Nanobody mutations against a Lentzea DUF4352 protein

The target was a DUF4352 domain-containing protein from Lentzea, possibly a single domain of it. All structures and binding effects described here were computed, not measured.

Target sequence: MGYSAEVTLNSVTTATKGGPPIDIKPESGTFVILEITYVGKKGKYPVNPMYWHLITPDGKDIDQIKGNAMLASPADDLEAGDVEAGKTLKGRVALDAKLDPGTKIVVTDVLDKPIGEWVL

Starting binder, a 118-residue nanobody numbered sequentially along its chain: EVQLQASGGGLVQPGGSLRLSCAASGILTGLIEMSWYRQAPGKQREVVATILSDGRTAYQDSVEGRFTISRDMAKNTVYLQMNSLKPEDTAVYFCNAFIKRVLYELYWGQGTQVTVSS

This is the structural model for those sequences.
Amino acid sequence: MGYSAEVTLNSVTTATKGGPPIDIKPESGTFVILEITYVGKKGKYPVNPMYWHLITPDGKDIDQIKGNAMLASPADDLEAGDVEAGKTLKGRVALDAKLDPGTKIVVTDVLDKPIGEWVL
Amino acid sequence: EVQLQASGGGLVQPGGSLRLSCAASGILTGLIEMSWYRQAPGKQREVVATILSDGRTAYQDSVEGRFTISRDMAKNTVYLQMNSLKPEDTAVYFCNAFIKRVLYELYWGQGTQVTVSS
């Protein structure tokens, strides 16, 4: 492909409510907050918070459309767009899910192909 | 609200061609991407091709070189030109649209059947 980037999951934290002004509560009881870094290497690399998935230990796939995740309003939330070569993009993704042992975080490309995987 | 109408499926022989259409009604401001998926009986739905709002395209390896995704901005329609069809391309084909407005929105069209058989 005409683009590439390095993707890092810097940290995973939890919250029991979203940020202001709504302070929305997660439907699952927990927001899982992903801290993410993209470093652009070639071309314009597509970035989308919907490429980030939480896979529960029993195999459920949770993305930002589920629950109240899109209303969680984390600081510096990741927005859809691109990271260009030589640029760094940092952001957060909130997912409405419980964080249990054996949970995986998966990021995909535009074809829903896994390009990164972290077992928590 | 956006509605997607997929059409153009049918029965063709191996080596034949079909062109699928996904007509969108409604406002597409904030469009991020549109994709074609397919689902064969007993299999999981898989992405076939994606077109980003700026025209960049990507294809699943099994269809690259045979299928072409394109978009007619004036008609709000996304196409999948399917050439050199094989029996393994037999599936129900679906389109979707991913849009950022205030929130992210995901819309699916109903499927259209493609059958490749002698």

The site on the target combined helical residues (P49, M50, Y51, M70, L71), strand residues (K44, P46, D82) and loop residues (N48, I65, A80, V110, L111). The binder's CDR2 faced the strands and the V110 loop, CDR1 reached Y51 and A80, and CDR3 covered a largely nonpolar patch around M50 and M70.

Mutant 1. R56V with Y104L presumably made the binder far inferior to the starting design in predicted binding. In CDR2, R56 had formed a salt bridge with target D82 and a hydrogen bond to the K44 backbone. In CDR3, Y104 had rested against target P49, M70 and A80 and hydrogen-bonded to the A80 backbone. The mutant could not be placed reliably, so the two effects could not be separated.

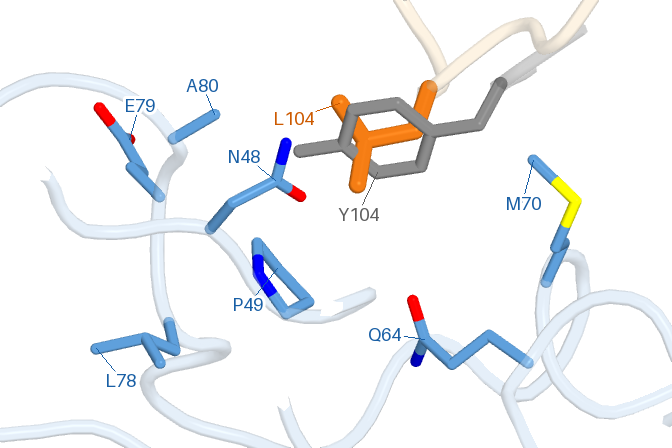
Y104L near target P49, M70 and A80, with the old side chain gray, the new one orange and target residues blue. Dashes in these pictures mark polar contacts in a single prediction; some don't hold up in repeat predictions, and the text doesn't count them.

Mutant 2. D54Y in CDR2 sharply reduced predicted binding. D54 had paired with target K44, although it also lay near the like-charged D82. No dependable pose emerged with tyrosine, whose bulk or lack of charge may have suited this spot poorly.

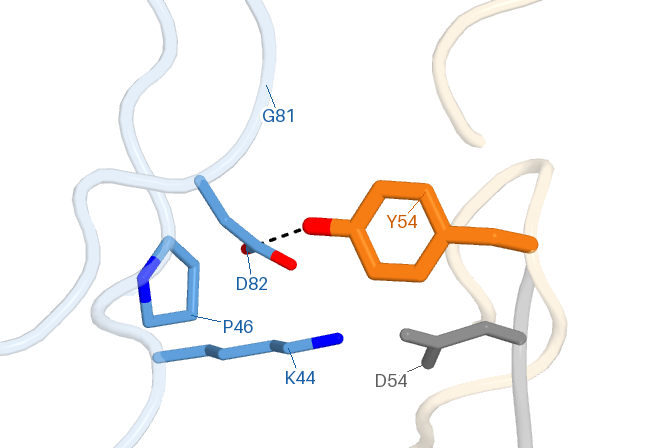
D54Y near target K44 and D82.

Mutant 3. Y104I was likely a wash in predicted binding and was not kept. Isoleucine gave up target M70 and A80, including the backbone hydrogen bond, but retained P49 and reached M50. Nonpolar contact apparently could stand in for what tyrosine had supplied.

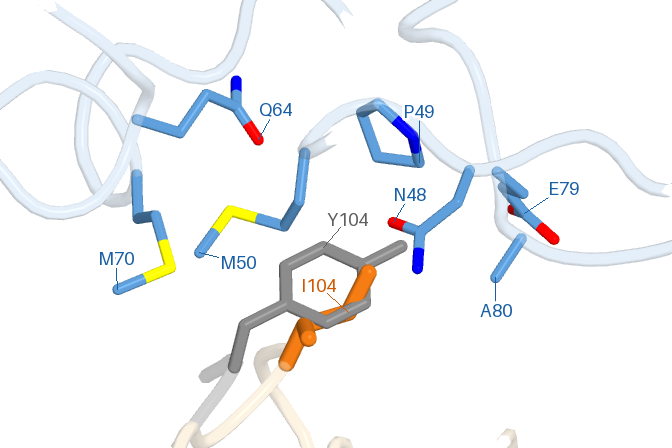
Y104I near target P49, M50, M70 and A80.

Mutant 4. After E33F in CDR1, the predicted affinity was much lower. E33 had hydrogen-bonded to target Y51, which a phenylalanine side chain cannot do. The binding mode became uncertain, suggesting a need for a polar partner here or too little room for a ring.

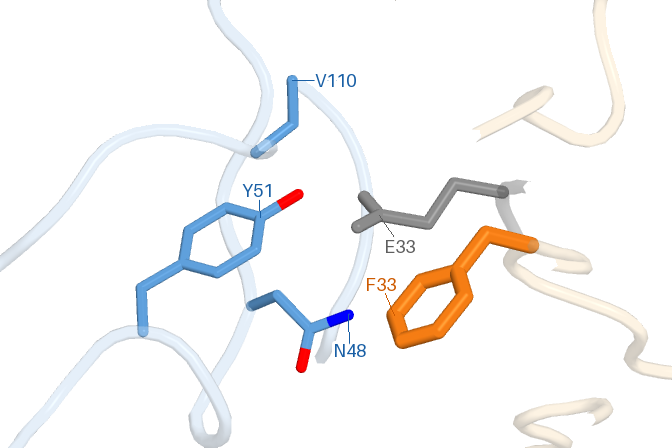
E33F near target N48, Y51 and V110.

Mutant 5. When L52W was introduced in CDR2, the modelled complex was weaker. Tryptophan kept leucine's contact with target P46 and added V110. Despite gains elsewhere, binder T50 lost its hydrogen bond to the V110 backbone, D54 its salt bridge with K44, and A58 its contact with L111. The larger ring probably displaced its neighbors.

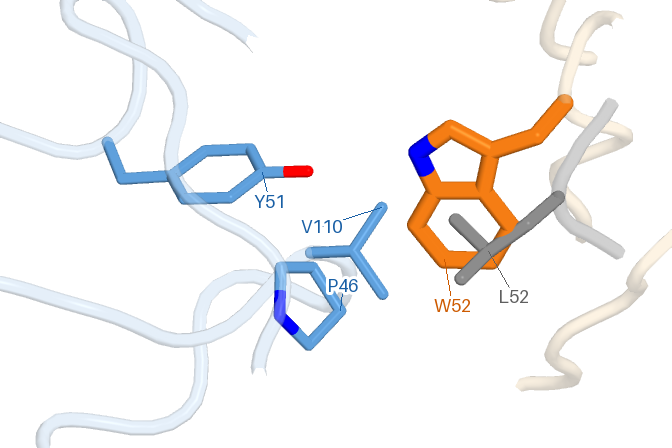
L52W near target P46, Y51 and V110.

Mutant 6. Y59H in CDR2 presumably made the binder superior to the starting design in predicted binding, and this became the best design so far. Both tyrosine and histidine only grazed target L111, so the contacts did not explain the gain.

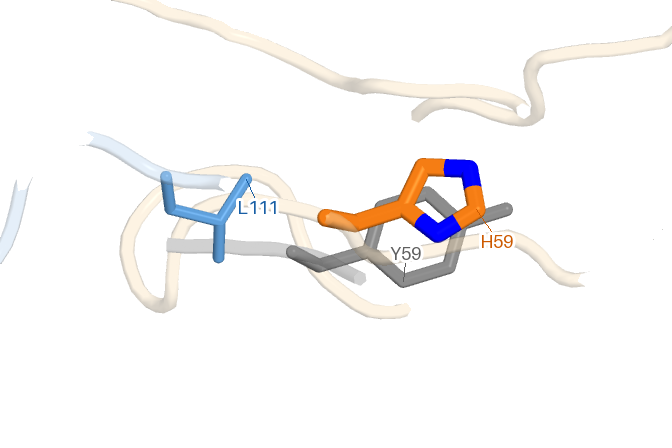
Y59H beside target L111.

Mutant 7. R56Q greatly reduced predicted binding. Glutamine only brushed target Y3 and K44, losing arginine's salt bridge with D82 and its hydrogen bond to the K44 backbone. Binder D54 also parted from K44. Arginine's reach and charge seemed to outweigh any repulsion from the nearby lysine.

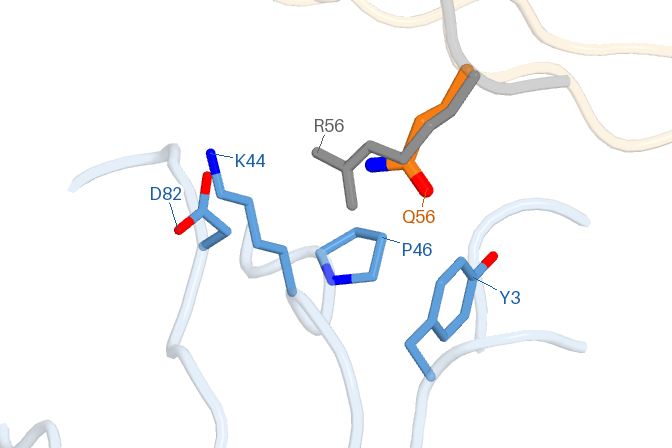
R56Q near target Y3, K44 and D82.

Mutant 8. R56S with Y104S was likely a setback for predicted binding. S56 made no lasting target contact, and S104 only skimmed M70 where tyrosine had held P49 and A80. A new salt bridge between binder K100 and target D77 may have helped limit the drop, which was smaller than with R56Q alone.

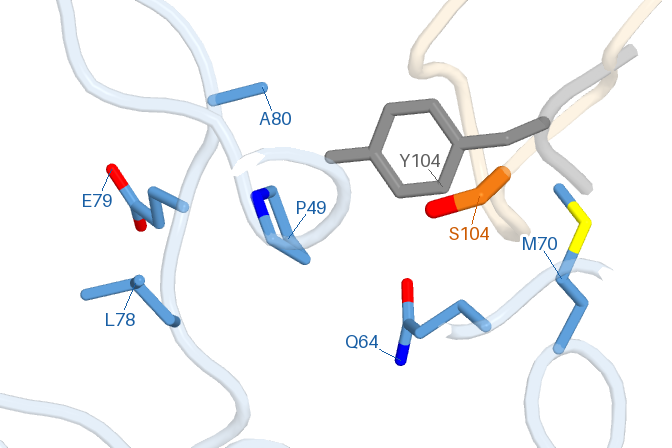
Y104S near target P49, M70 and A80.

Mutant 9. After H59Y and L106D, the predicted affinity was much lower. The first reversed mutant 6 and still left only a glancing contact with target L111. The second, in CDR3, replaced a leucine resting against target I65 with an aspartate that hardly reached it. A charge beside that nonpolar residue plausibly added to the cost of the reversion.

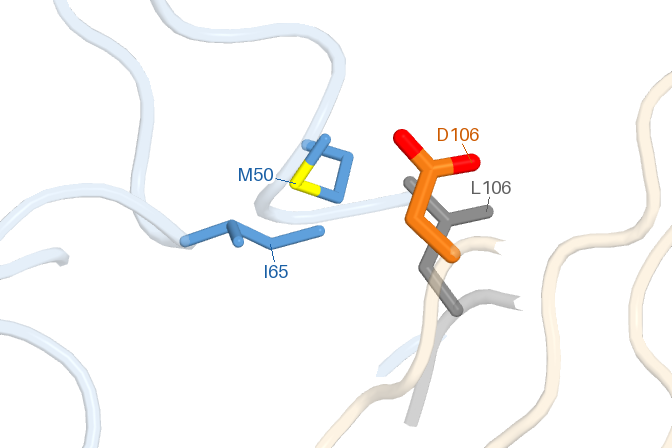
L106D near target M50 and I65.

Mutant 10. When I32L and L52R were introduced, the modelled complex was far weaker. In CDR1, L32 largely withdrew from target A80, which isoleucine had contacted. R52 kept P46 and gained a salt bridge with D82 and a hydrogen bond to the G81 backbone. As with L52W, however, the bonds from binder T50 to V110 and D54 to K44 disappeared. The new polar contacts apparently did not repay these losses.

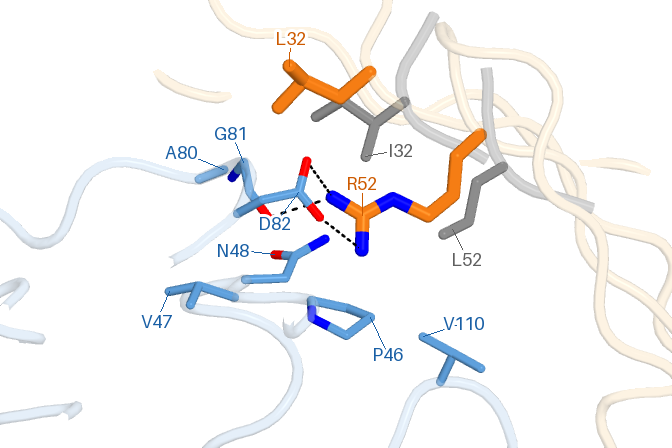
L52R and I32L near target P46, A80, G81 and D82.

Mutant 11. L52F with Y104V presumably left the binder far inferior to the best design so far in predicted binding. Leucine had met target P46, and tyrosine P49 and A80, but the mutant had no trustworthy pose. The tolerance of Y104I and the cost of L52W cast suspicion on F52, though neither mutation was tested alone.

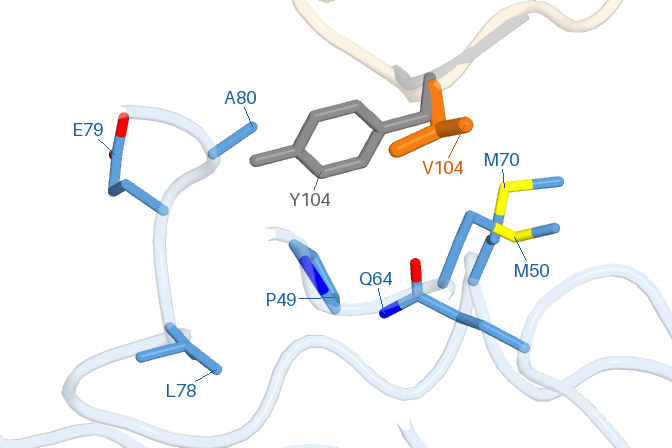
Y104V near target P49, M70 and A80.

Mutant 12. F98L with Y104W, both in CDR3, boosted predicted binding and joined H59 in the best design so far. L98 kept phenylalanine's contact with target M50 but released N48. W104 spread across N48, P49, M50, I65 and M70 and hydrogen-bonded to Q64, while both it and binder I32 lost A80. The smaller leucine may have made room for the broad indole, but their contributions were not isolated.

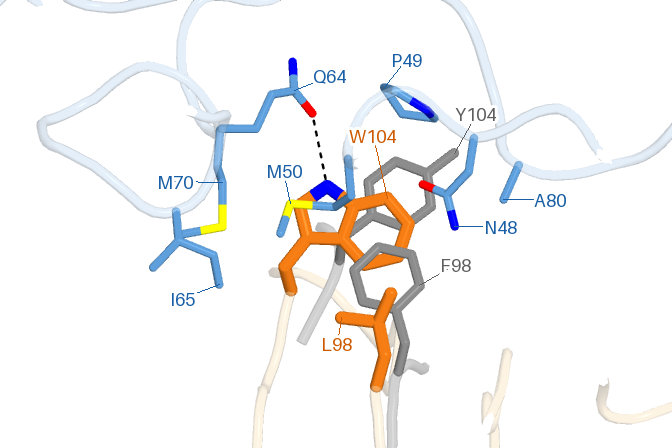
Y104W and F98L near target N48, P49, M50, Q64, I65 and M70.

Mutant 13. L31F with T57P was likely an improvement in predicted binding, and both were carried forward. In CDR1, F31 settled against target A80, where leucine had made no stable contact. In CDR2, P57 gave up threonine's faint contact with target Y3. Binder W104 gained A80 but lost its Q64 hydrogen bond, while E33 fitted more closely against Y51 and L52 reached V110. Better coverage of A80, a stiffer CDR2 or both could have been responsible.

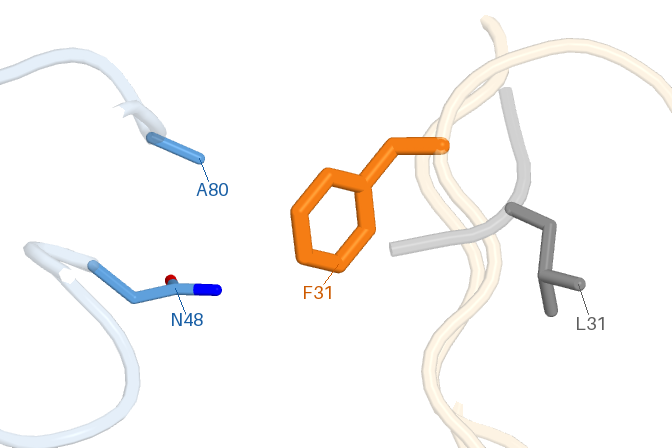
L31F near target N48 and A80.

Mutant 14. After L98G, the predicted affinity was lower. Glycine lost leucine's contact with target M50, and binder W104 lost I65, although L103 gained L71. The leucine probably both covered M50 and supported the tryptophan.

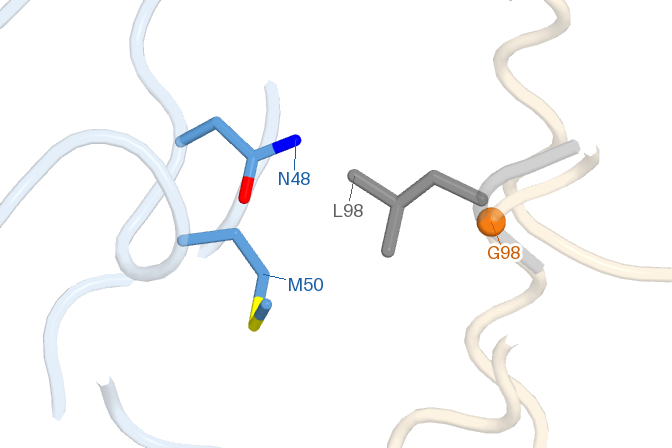
L98G near target N48 and M50.

Mutant 15. When L52P and L106Y were introduced, the modelled complex was far weaker. L52 had spanned target P46 and V110, while L106 by then only grazed I65. No reliable pose was found. Proline may have distorted CDR2, or tyrosine may have crowded CDR3.

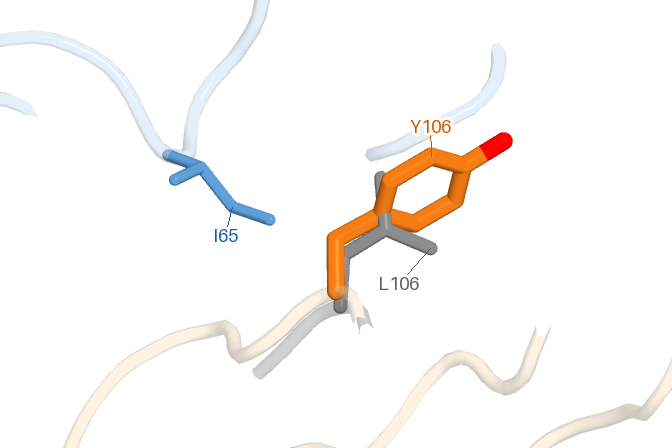
L106Y near target I65, with the mutant laid onto the earlier design's pose.

Mutant 16. L52F with D54E presumably made the binder far inferior to the best design so far in predicted binding. F52 still met target P46 and V110, and E54, like aspartate, sat near the like-charged D82. However, binder T50 lost its hydrogen bond to the V110 backbone and F31 left A80. The longer side chains may have shifted the binder.

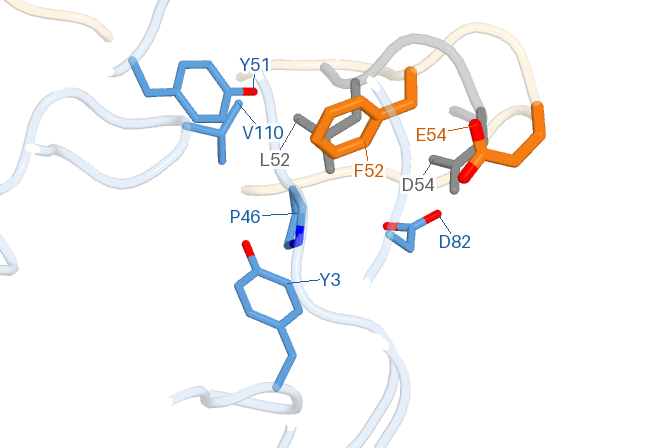
L52F and D54E near target P46, D82 and V110.

Mutant 17. L98V with L103I, both in CDR3, strongly reduced predicted binding. The shorter V98 no longer held target M50, while I103 kept leucine's contact with M70. Binder F31 also lost A80, and L52 lost V110. Branching close to the backbone may have reshaped the loop, since the drop exceeded that from L98G.

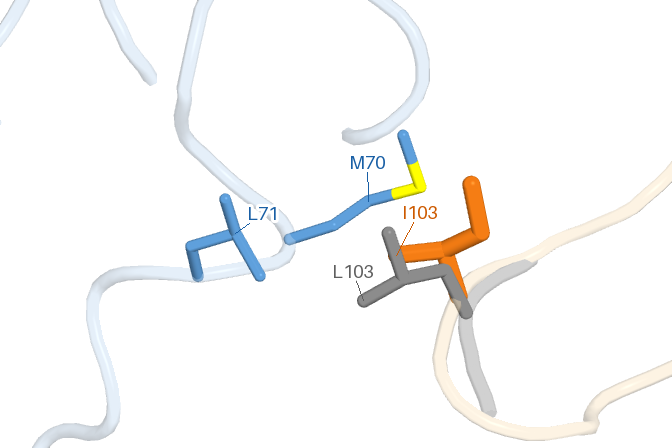
L103I near target M70 and L71.

The best design overall was mutant 13, carrying L31F, T57P, Y59H, F98L and Y104W. It had a confidently modelled interface and was predicted to bind far better than the start.

Final sequence: EVQLQASGGGLVQPGGSLRLSCAASGILTGFIEMSWYRQAPGKQREVVATILSDGRPAHQDSVEGRFTISRDMAKNTVYLQMNSLKPEDTAVYFCNALIKRVLWELYWGQGTQVTVSS

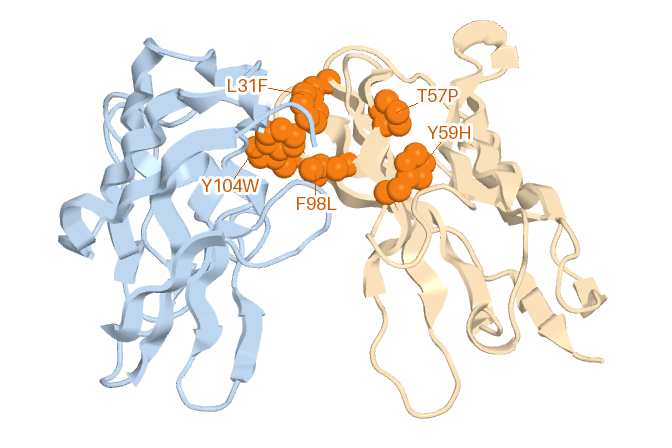
The final complex, with the target pale blue, the binder pale orange and side chains that differ from the start as orange spheres.

The predictions favored broad nonpolar coverage of the target's P49, M50, I65, M70 and A80, supplied by binder W104, L98, L103 and F31. Around this patch, they favored arginine at binder position 56 for target D82 and the K44 backbone, glutamate at 33 for Y51, and a leucine at 52 that met P46 while leaving T50 bonded to the V110 backbone. Binder V47 and A58 covered target L111. H59 was preferred for no visible reason, and P57 arrived only alongside F31.

The predictions disfavored removing R56, placing an aromatic ring at 33, 52 or 54, and shortening L98. D54 was best left alone, even though its salt bridge with K44 was absent from the final model. Proline or arginine at 52 and aspartate or tyrosine at 106 also fared poorly, but only in paired mutations, so those warnings were less certain.